# Designing an antibody against a bacterial mRNA interferase

A lysine on one strand of this bacterial mRNA interferase stood out, reached by both antibody chains and surrounded by hydrophobic and basic side chains. All structures and binding effects described here were computed rather than measured, and may be mistaken.

Target sequence: MTNPFKLGEIYLVRFDPSVGKEYKKIRPGLIVQNENITSNYITVVPISSKIEHCKMPDILIERNGKNRLEFDSRIIVQQISSFDHSRFIKKIGAVSSPVLRQVRGYLRRHFLL

Starting antibody Fv: VH: DVQLQESGPGLVKPSQSLSLTCSVTGYSITDLDDWNWIRQFPGNKLEWMGYIDNNGVTKYNPSLKNRVSITRDTSKNQFFLKLNSVTAEDTARYYCTRSTRDYSYWGQGTLVTVSA VL: DIVMTQSQKFMSTSVGDRVSITCKASQNVLRWLAWYQQKPGQSPKLLIYSATKRDTGVPDRFTGSGSGTDFTLTINNMKSEDLADYFCQQLLYTPYTFGAGTKLELK

HC and LC mark the antibody's heavy and light chains, each numbered sequentially, and residues without either label belong to the target. The lysine was Lys90. Nearby, HC Asp33 formed a salt bridge with Arg68, and HC Asp53 formed one with Lys91. The starting design served as the first lead.

1. The first round combined LC R31N and LC W32N. LC Arg31 had formed a salt bridge with Glu70, while LC Trp32 lay against Leu12, Lys90 and Ile92. Predicted binding was essentially unchanged, and neither replacement was kept. LC Asn31 hydrogen-bonded to Glu70, LC Asn32 only grazed Leu12, and LC Lys53 lost its bridge to Glu70. The contacts did not explain why these losses cost so little.

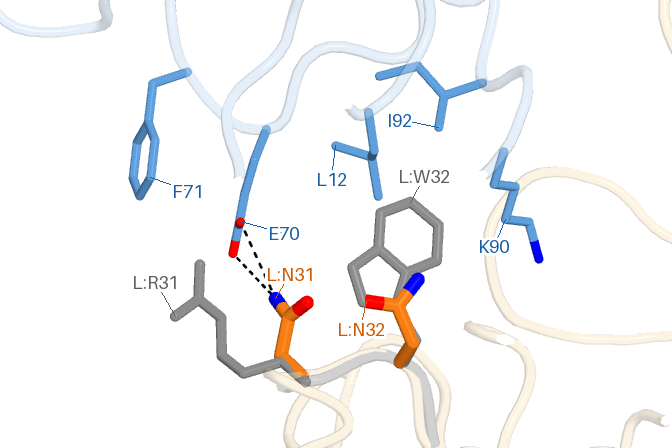
LC W32N and LC R31N are shown with old side chains gray, new ones orange, and target Leu12, Glu70, Lys90 and Ile92 blue. Only one of the repeated predictions is pictured each time, with dashes for its possible hydrogen bonds; some don't hold up in repeat predictions, and the text doesn't count them.

2. Next came HC R101E and LC L91W. HC Arg101 had hydrogen-bonded to the Arg68 backbone and touched Ile92, and both old residues bonded to Lys90 through their backbones. The predicted effect was negative, so the current lead stayed. LC Trp91 kept its bond, but HC Glu101 made only faint contacts, suggesting that the shorter, acidic side chain could not substitute for arginine.

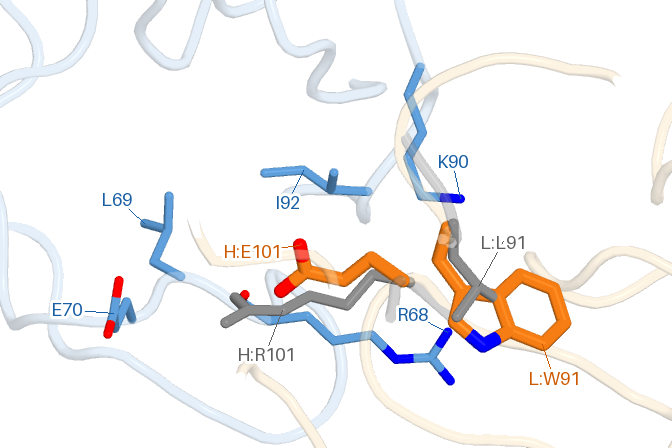
HC R101E and LC L91W appear beside target Arg68, Lys90 and Ile92.

3. LC N28G replaced a residue with no stable target contact, and LC L91A shortened one whose backbone bonded to Lys90. The predicted effect was neutral, and the pair was set aside. The bond survived, as suits a main-chain interaction, and HC Arg101 gained packing against Arg68. The leucine side chain therefore seemed dispensable.

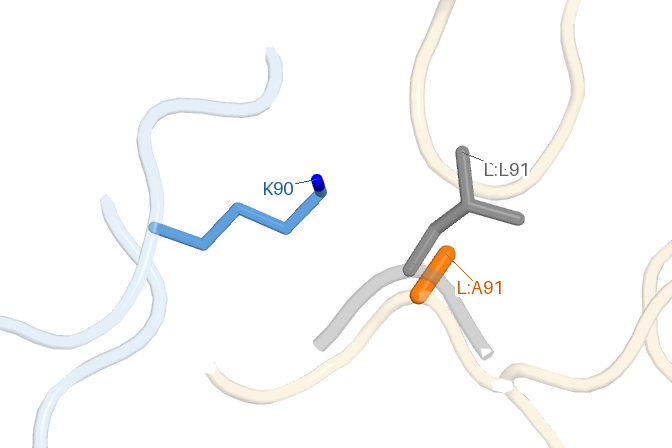
LC L91A is shown with target Lys90.

4. This round joined HC L32M, HC N55A and HC R98T. HC Leu32 had rested on Lys66, Arg68 and Gly93, HC Asn55 had touched Lys6 and hydrogen-bonded to Glu9, and HC Arg98 had sat near the like-charged Arg68. The variant was predicted to bind worse and was dropped. HC Met32 met Lys91 and Gly93 and made a backbone bond to Arg68, but HC Ala55 lost both partners and HC Thr98 had none. HC Arg101 also released Lys90 and Ile92, and LC Lys53 released Glu70. These losses probably outweighed any relief of repulsion.

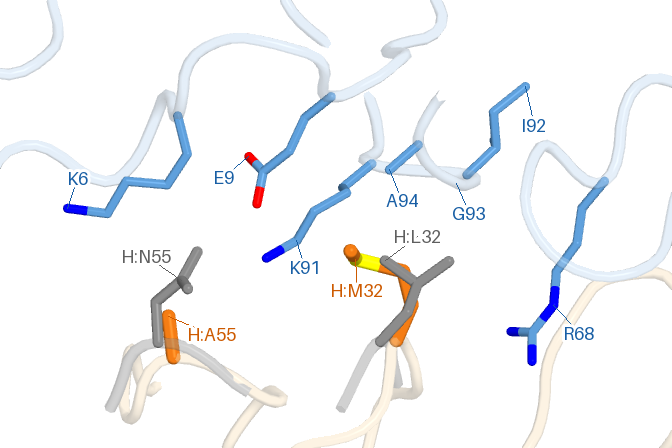
HC L32M and HC N55A appear among target Lys6, Glu9, Arg68, Lys91 and Gly93.

5. HC R98S, LC K53L and LC L92I altered, respectively, the arginine near Arg68, a lysine near Arg63 that bridged to Glu70, and a leucine against Ile89. The predicted effect was strongly negative, and none was retained. The complex could not be modelled reliably, leaving the cause open, although leucine could not have preserved the salt bridge.

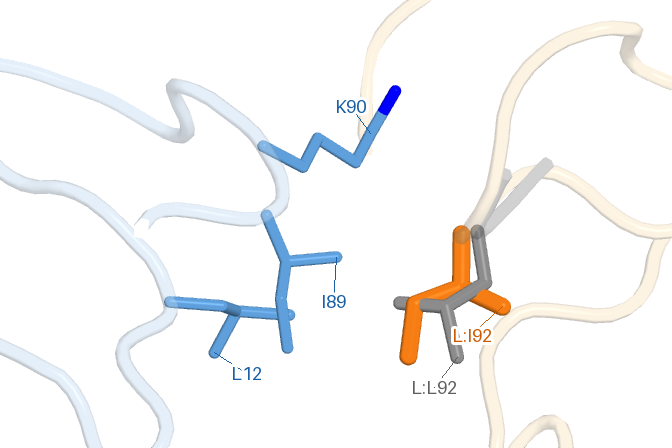
LC L92I is shown near target Leu12, Ile89 and Lys90.

6. HC R101V changed the arginine contacting Arg68, Lys90 and Ile92, while LC Y93Q changed a tyrosine that hydrogen-bonded to Arg14 and leaned on Ile89. Binding was predicted to be worse, so the current lead stood. HC Val101 held Lys90 and Ile92 but lost the Arg68 bond. LC Gln93 found no lasting partner, and LC Trp32 left Ile92. Either replacement could have been responsible.

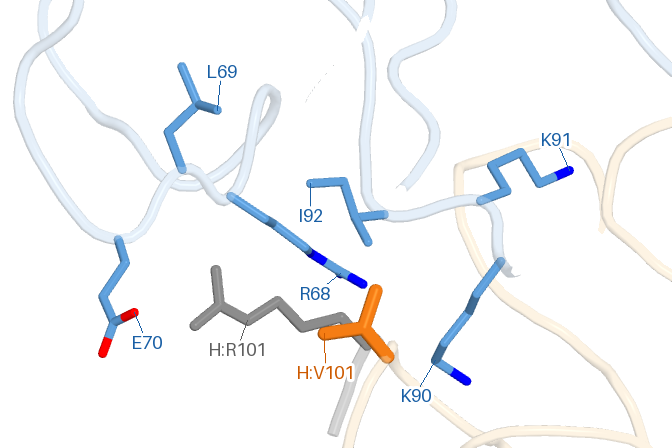
HC R101V appears with target Arg68, Lys90 and Ile92.

7. HC L32E, HC N54Y and LC W32V replaced the leucine on Lys66, Arg68 and Gly93, an asparagine hydrogen-bonded to Lys91, and the tryptophan over Leu12, Lys90 and Ile92. This combination was predicted to bind far worse and was discarded. No dependable structure emerged. Since round 1 had tolerated losing the tryptophan, the HC replacements were the likelier cause.

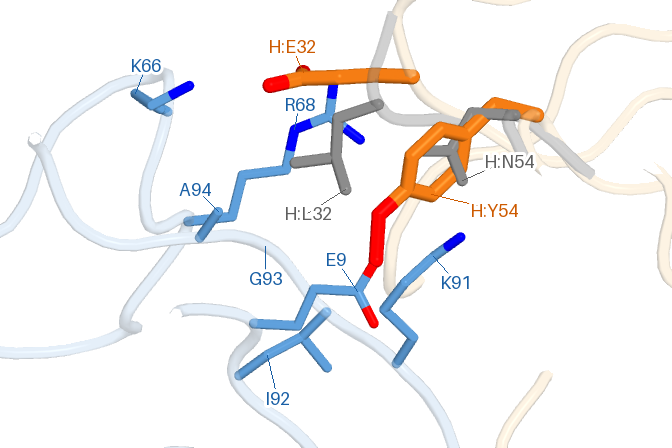
HC L32E and HC N54Y are shown among target Lys66, Arg68, Lys91 and Gly93.

8. HC Y27L replaced a tyrosine that brushed Arg68, and LC L30I a leucine lying on Tyr23 and Ile26. Predicted binding stayed about level, leaving the current lead in place. HC Leu27 had no persistent contact and LC Ile30 kept only Ile26, so the lost contacts probably contributed little.

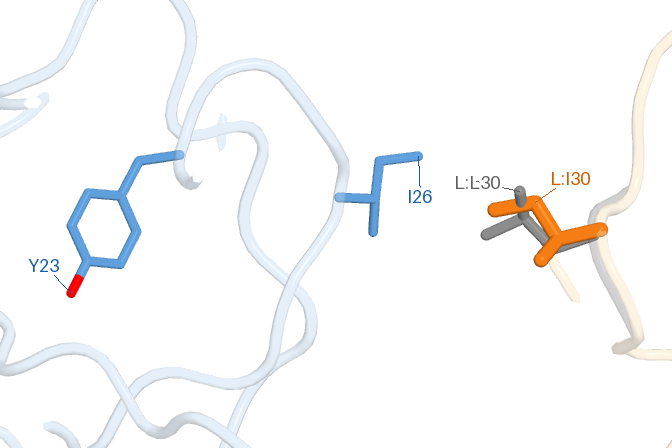
LC L30I appears beside target Tyr23 and Ile26.

9. HC L32F put a ring where leucine had met Lys66, Arg68 and Gly93, and LC L92K put a charge where leucine had met Ile89. The predicted effect was sharply negative, and both were dropped. The antibody's placement became uncertain. Crowding by the ring, or a lysine facing a hydrophobic residue, might have been the reason.

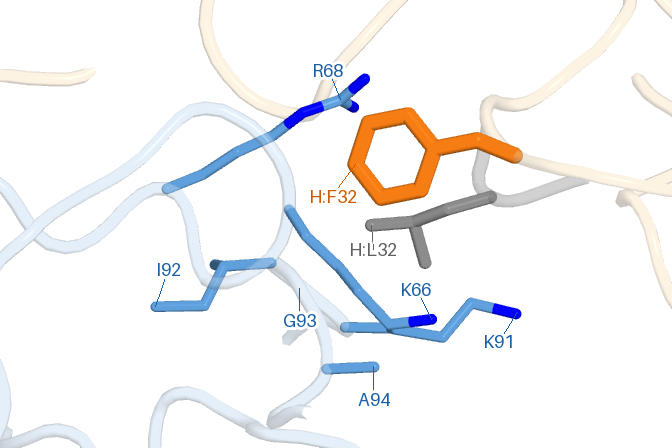
HC L32F is laid onto the earlier design's pose beside target Lys66, Arg68 and Gly93.

10. HC D53W and HC N55Y replaced the aspartate paired with Lys91 and the asparagine contacting Lys6 and Glu9. Predicted to bind much worse, the variant went no further. It gave no trustworthy model of the complex, but tryptophan could not supply the negative charge, and two large rings may have overfilled this polar patch.

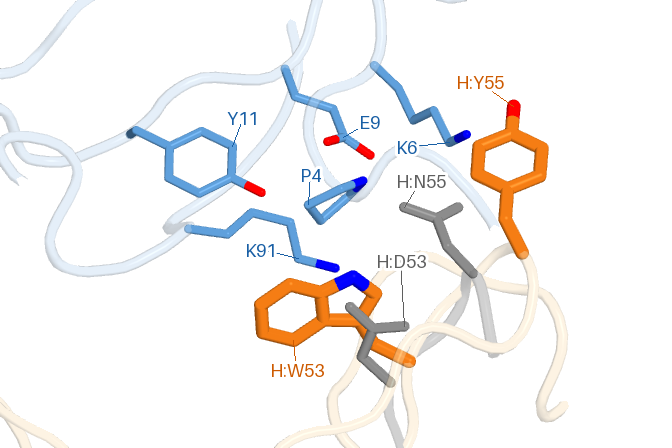
HC D53W and HC N55Y are shown with target Lys6, Glu9 and Lys91.

11. HC Y103F removed a hydroxyl from a residue without steady target contact, while LC W32F shrank the ring on Leu12, Lys90 and Ile92. The predicted effect was positive, and this became the current lead. LC Phe32 kept the same partners, and HC Phe103 still had none. The smaller ring may have fitted better, but the contacts did not explain the gain or separate the replacements.

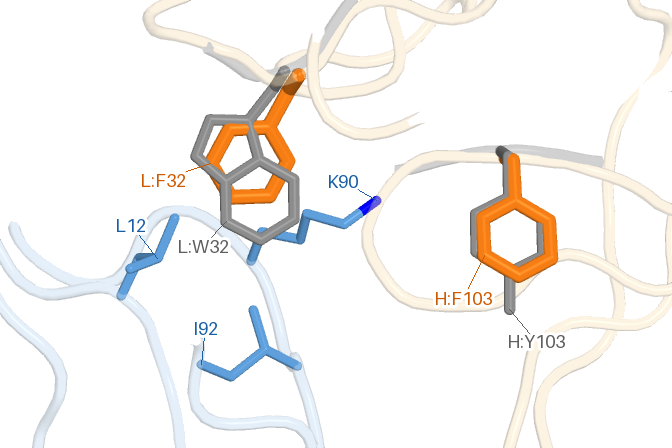
LC W32F and HC Y103F appear with target Leu12, Lys90 and Ile92.

12. HC V57I came with HC T100G. HC Val57 had touched Thr2 and Pro4 at the start, though no longer steadily in the current lead, and HC Thr100 lay against Arg68. The pair was predicted to bind better and was carried forward. HC Ile57 reached Thr2 and Pro4, HC Gly100 only skimmed Arg68 and Lys90, and HC Phe103 settled against Arg68. Isoleucine's extra carbon and the room left by glycine could both have helped.

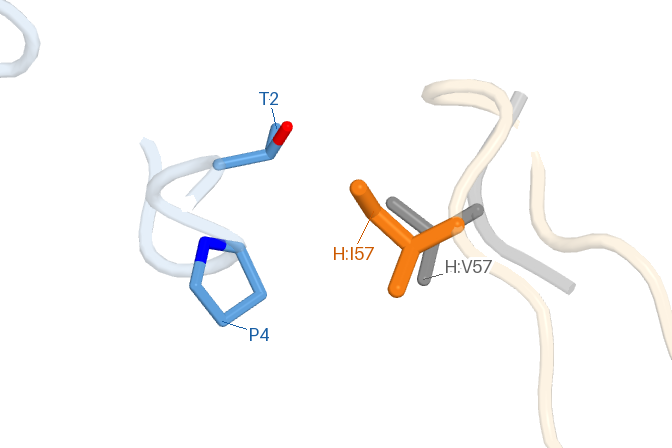
HC V57I is shown beside target Thr2 and Pro4.

13. HC D34N, HC S99E and HC S104M changed an aspartate that grazed Lys91 and two serines lacking stable target contacts. Their predicted effect was positive, and all three entered the current lead. HC Glu99 formed a salt bridge with Lys90, HC Asn34 still grazed Lys91, and HC Met104 gained no partner. HC Arg101 lost its Lys90 bond and a bridge it had acquired to Glu70, while HC Phe103 left Arg68. The new charge pair plausibly outweighed these losses, though it was never tested alone.

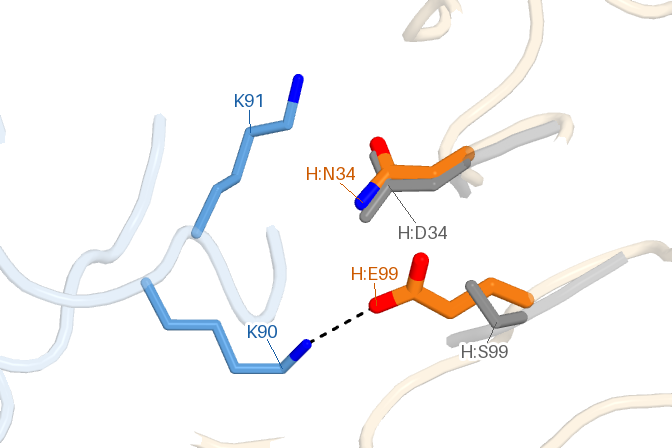
HC S99E and HC D34N appear near target Lys90 and Lys91.

14. LC R31K and LC L91R replaced the arginine bridged to Glu70 and the leucine whose backbone held Lys90. Predicted binding was far worse, and neither was adopted. LC Lys31 lost Glu70, although LC Lys53 picked it up, and LC Phe32 slipped off Ile92. LC Arg91 kept the backbone bond but brought positive charge beside Lys90, probably adding repulsion.

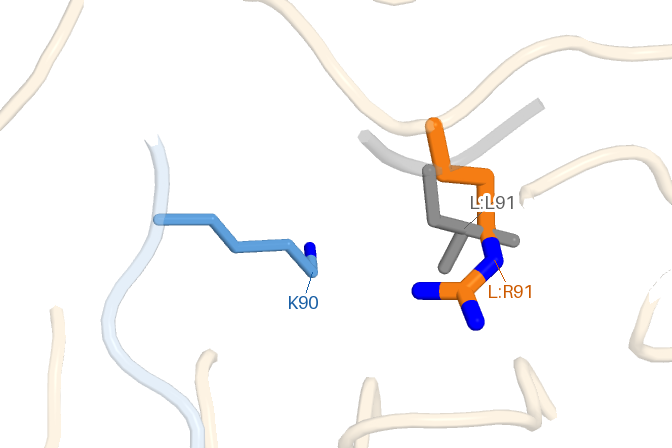
LC L91R is shown next to target Lys90.

15. HC R98T and LC Y96E replaced the arginine near Arg68 and a tyrosine then hydrogen-bonded to Lys90. The predicted effect was heavily negative, and the current lead remained. HC Thr98 had no steady partner, and LC Glu96 scarcely reached Lys90. New contacts formed elsewhere with Arg68, Glu70 and Ala94, but HC Leu32 lost its Arg68 packing, and HC Arg101 and LC Phe32 both left Ile92. The glutamate apparently lacked the geometry for a salt bridge.

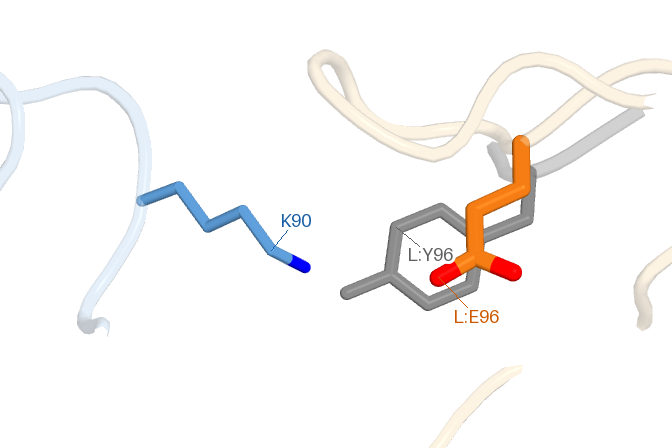
LC Y96E appears with target Lys90.

The best design came from round 13 and was predicted to bind far better than the start, with a confidently modelled interface. It carried HC D34N, V57I, S99E, T100G, Y103F and S104M, plus LC W32F.

Final sequence: VH: DVQLQESGPGLVKPSQSLSLTCSVTGYSITDLDNWNWIRQFPGNKLEWMGYIDNNGITKYNPSLKNRVSITRDTSKNQFFLKLNSVTAEDTARYYCTREGRDFMYWGQGTLVTVSA VL: DIVMTQSQKFMSTSVGDRVSITCKASQNVLRFLAWYQQKPGQSPKLLIYSATKRDTGVPDRFTGSGSGTDFTLTINNMKSEDLADYFCQQLLYTPYTFGAGTKLELK

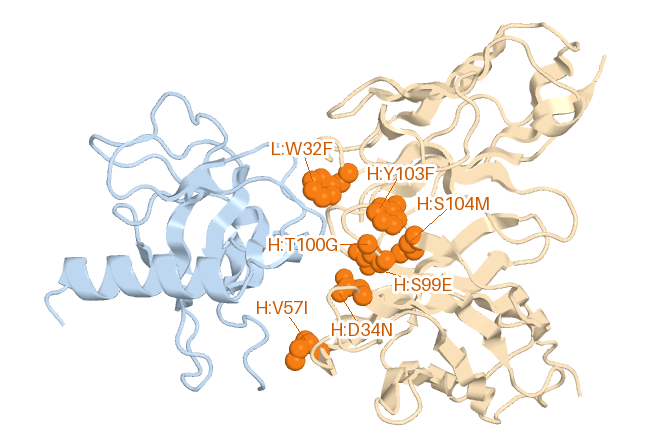
The whole final complex is shown with the target pale blue, the antibody pale orange, and side chains differing from the start as orange spheres.

Overall, the predictions favored well-placed acids facing the target's basic residues: HC Asp33 at Arg68, HC Asp53 at Lys91 and HC Glu99 at Lys90. Around them, HC Asn54, HC Asn55, HC Arg101, LC Tyr93 and LC Tyr96 supplied hydrogen bonds, and LC Arg31 paired with Glu70. The favored hydrophobic packing came from HC Leu32 by Gly93, HC Ile57 on Pro4, LC Leu92 on Ile89, and LC Phe32 across Leu12 and Ile92, although a ring there did not appear essential.

The predictions disfavored variants with bulky rings at HC positions 53 to 55, added positive charge near Ile89 and Lys90, or replacements of HC Leu32, HC Arg101 or the contacting LC tyrosines. Even removing HC Arg98, despite its like-charged neighbor, always accompanied worse predicted binding. Because every round combined replacements, these preferences for single positions remained inferences.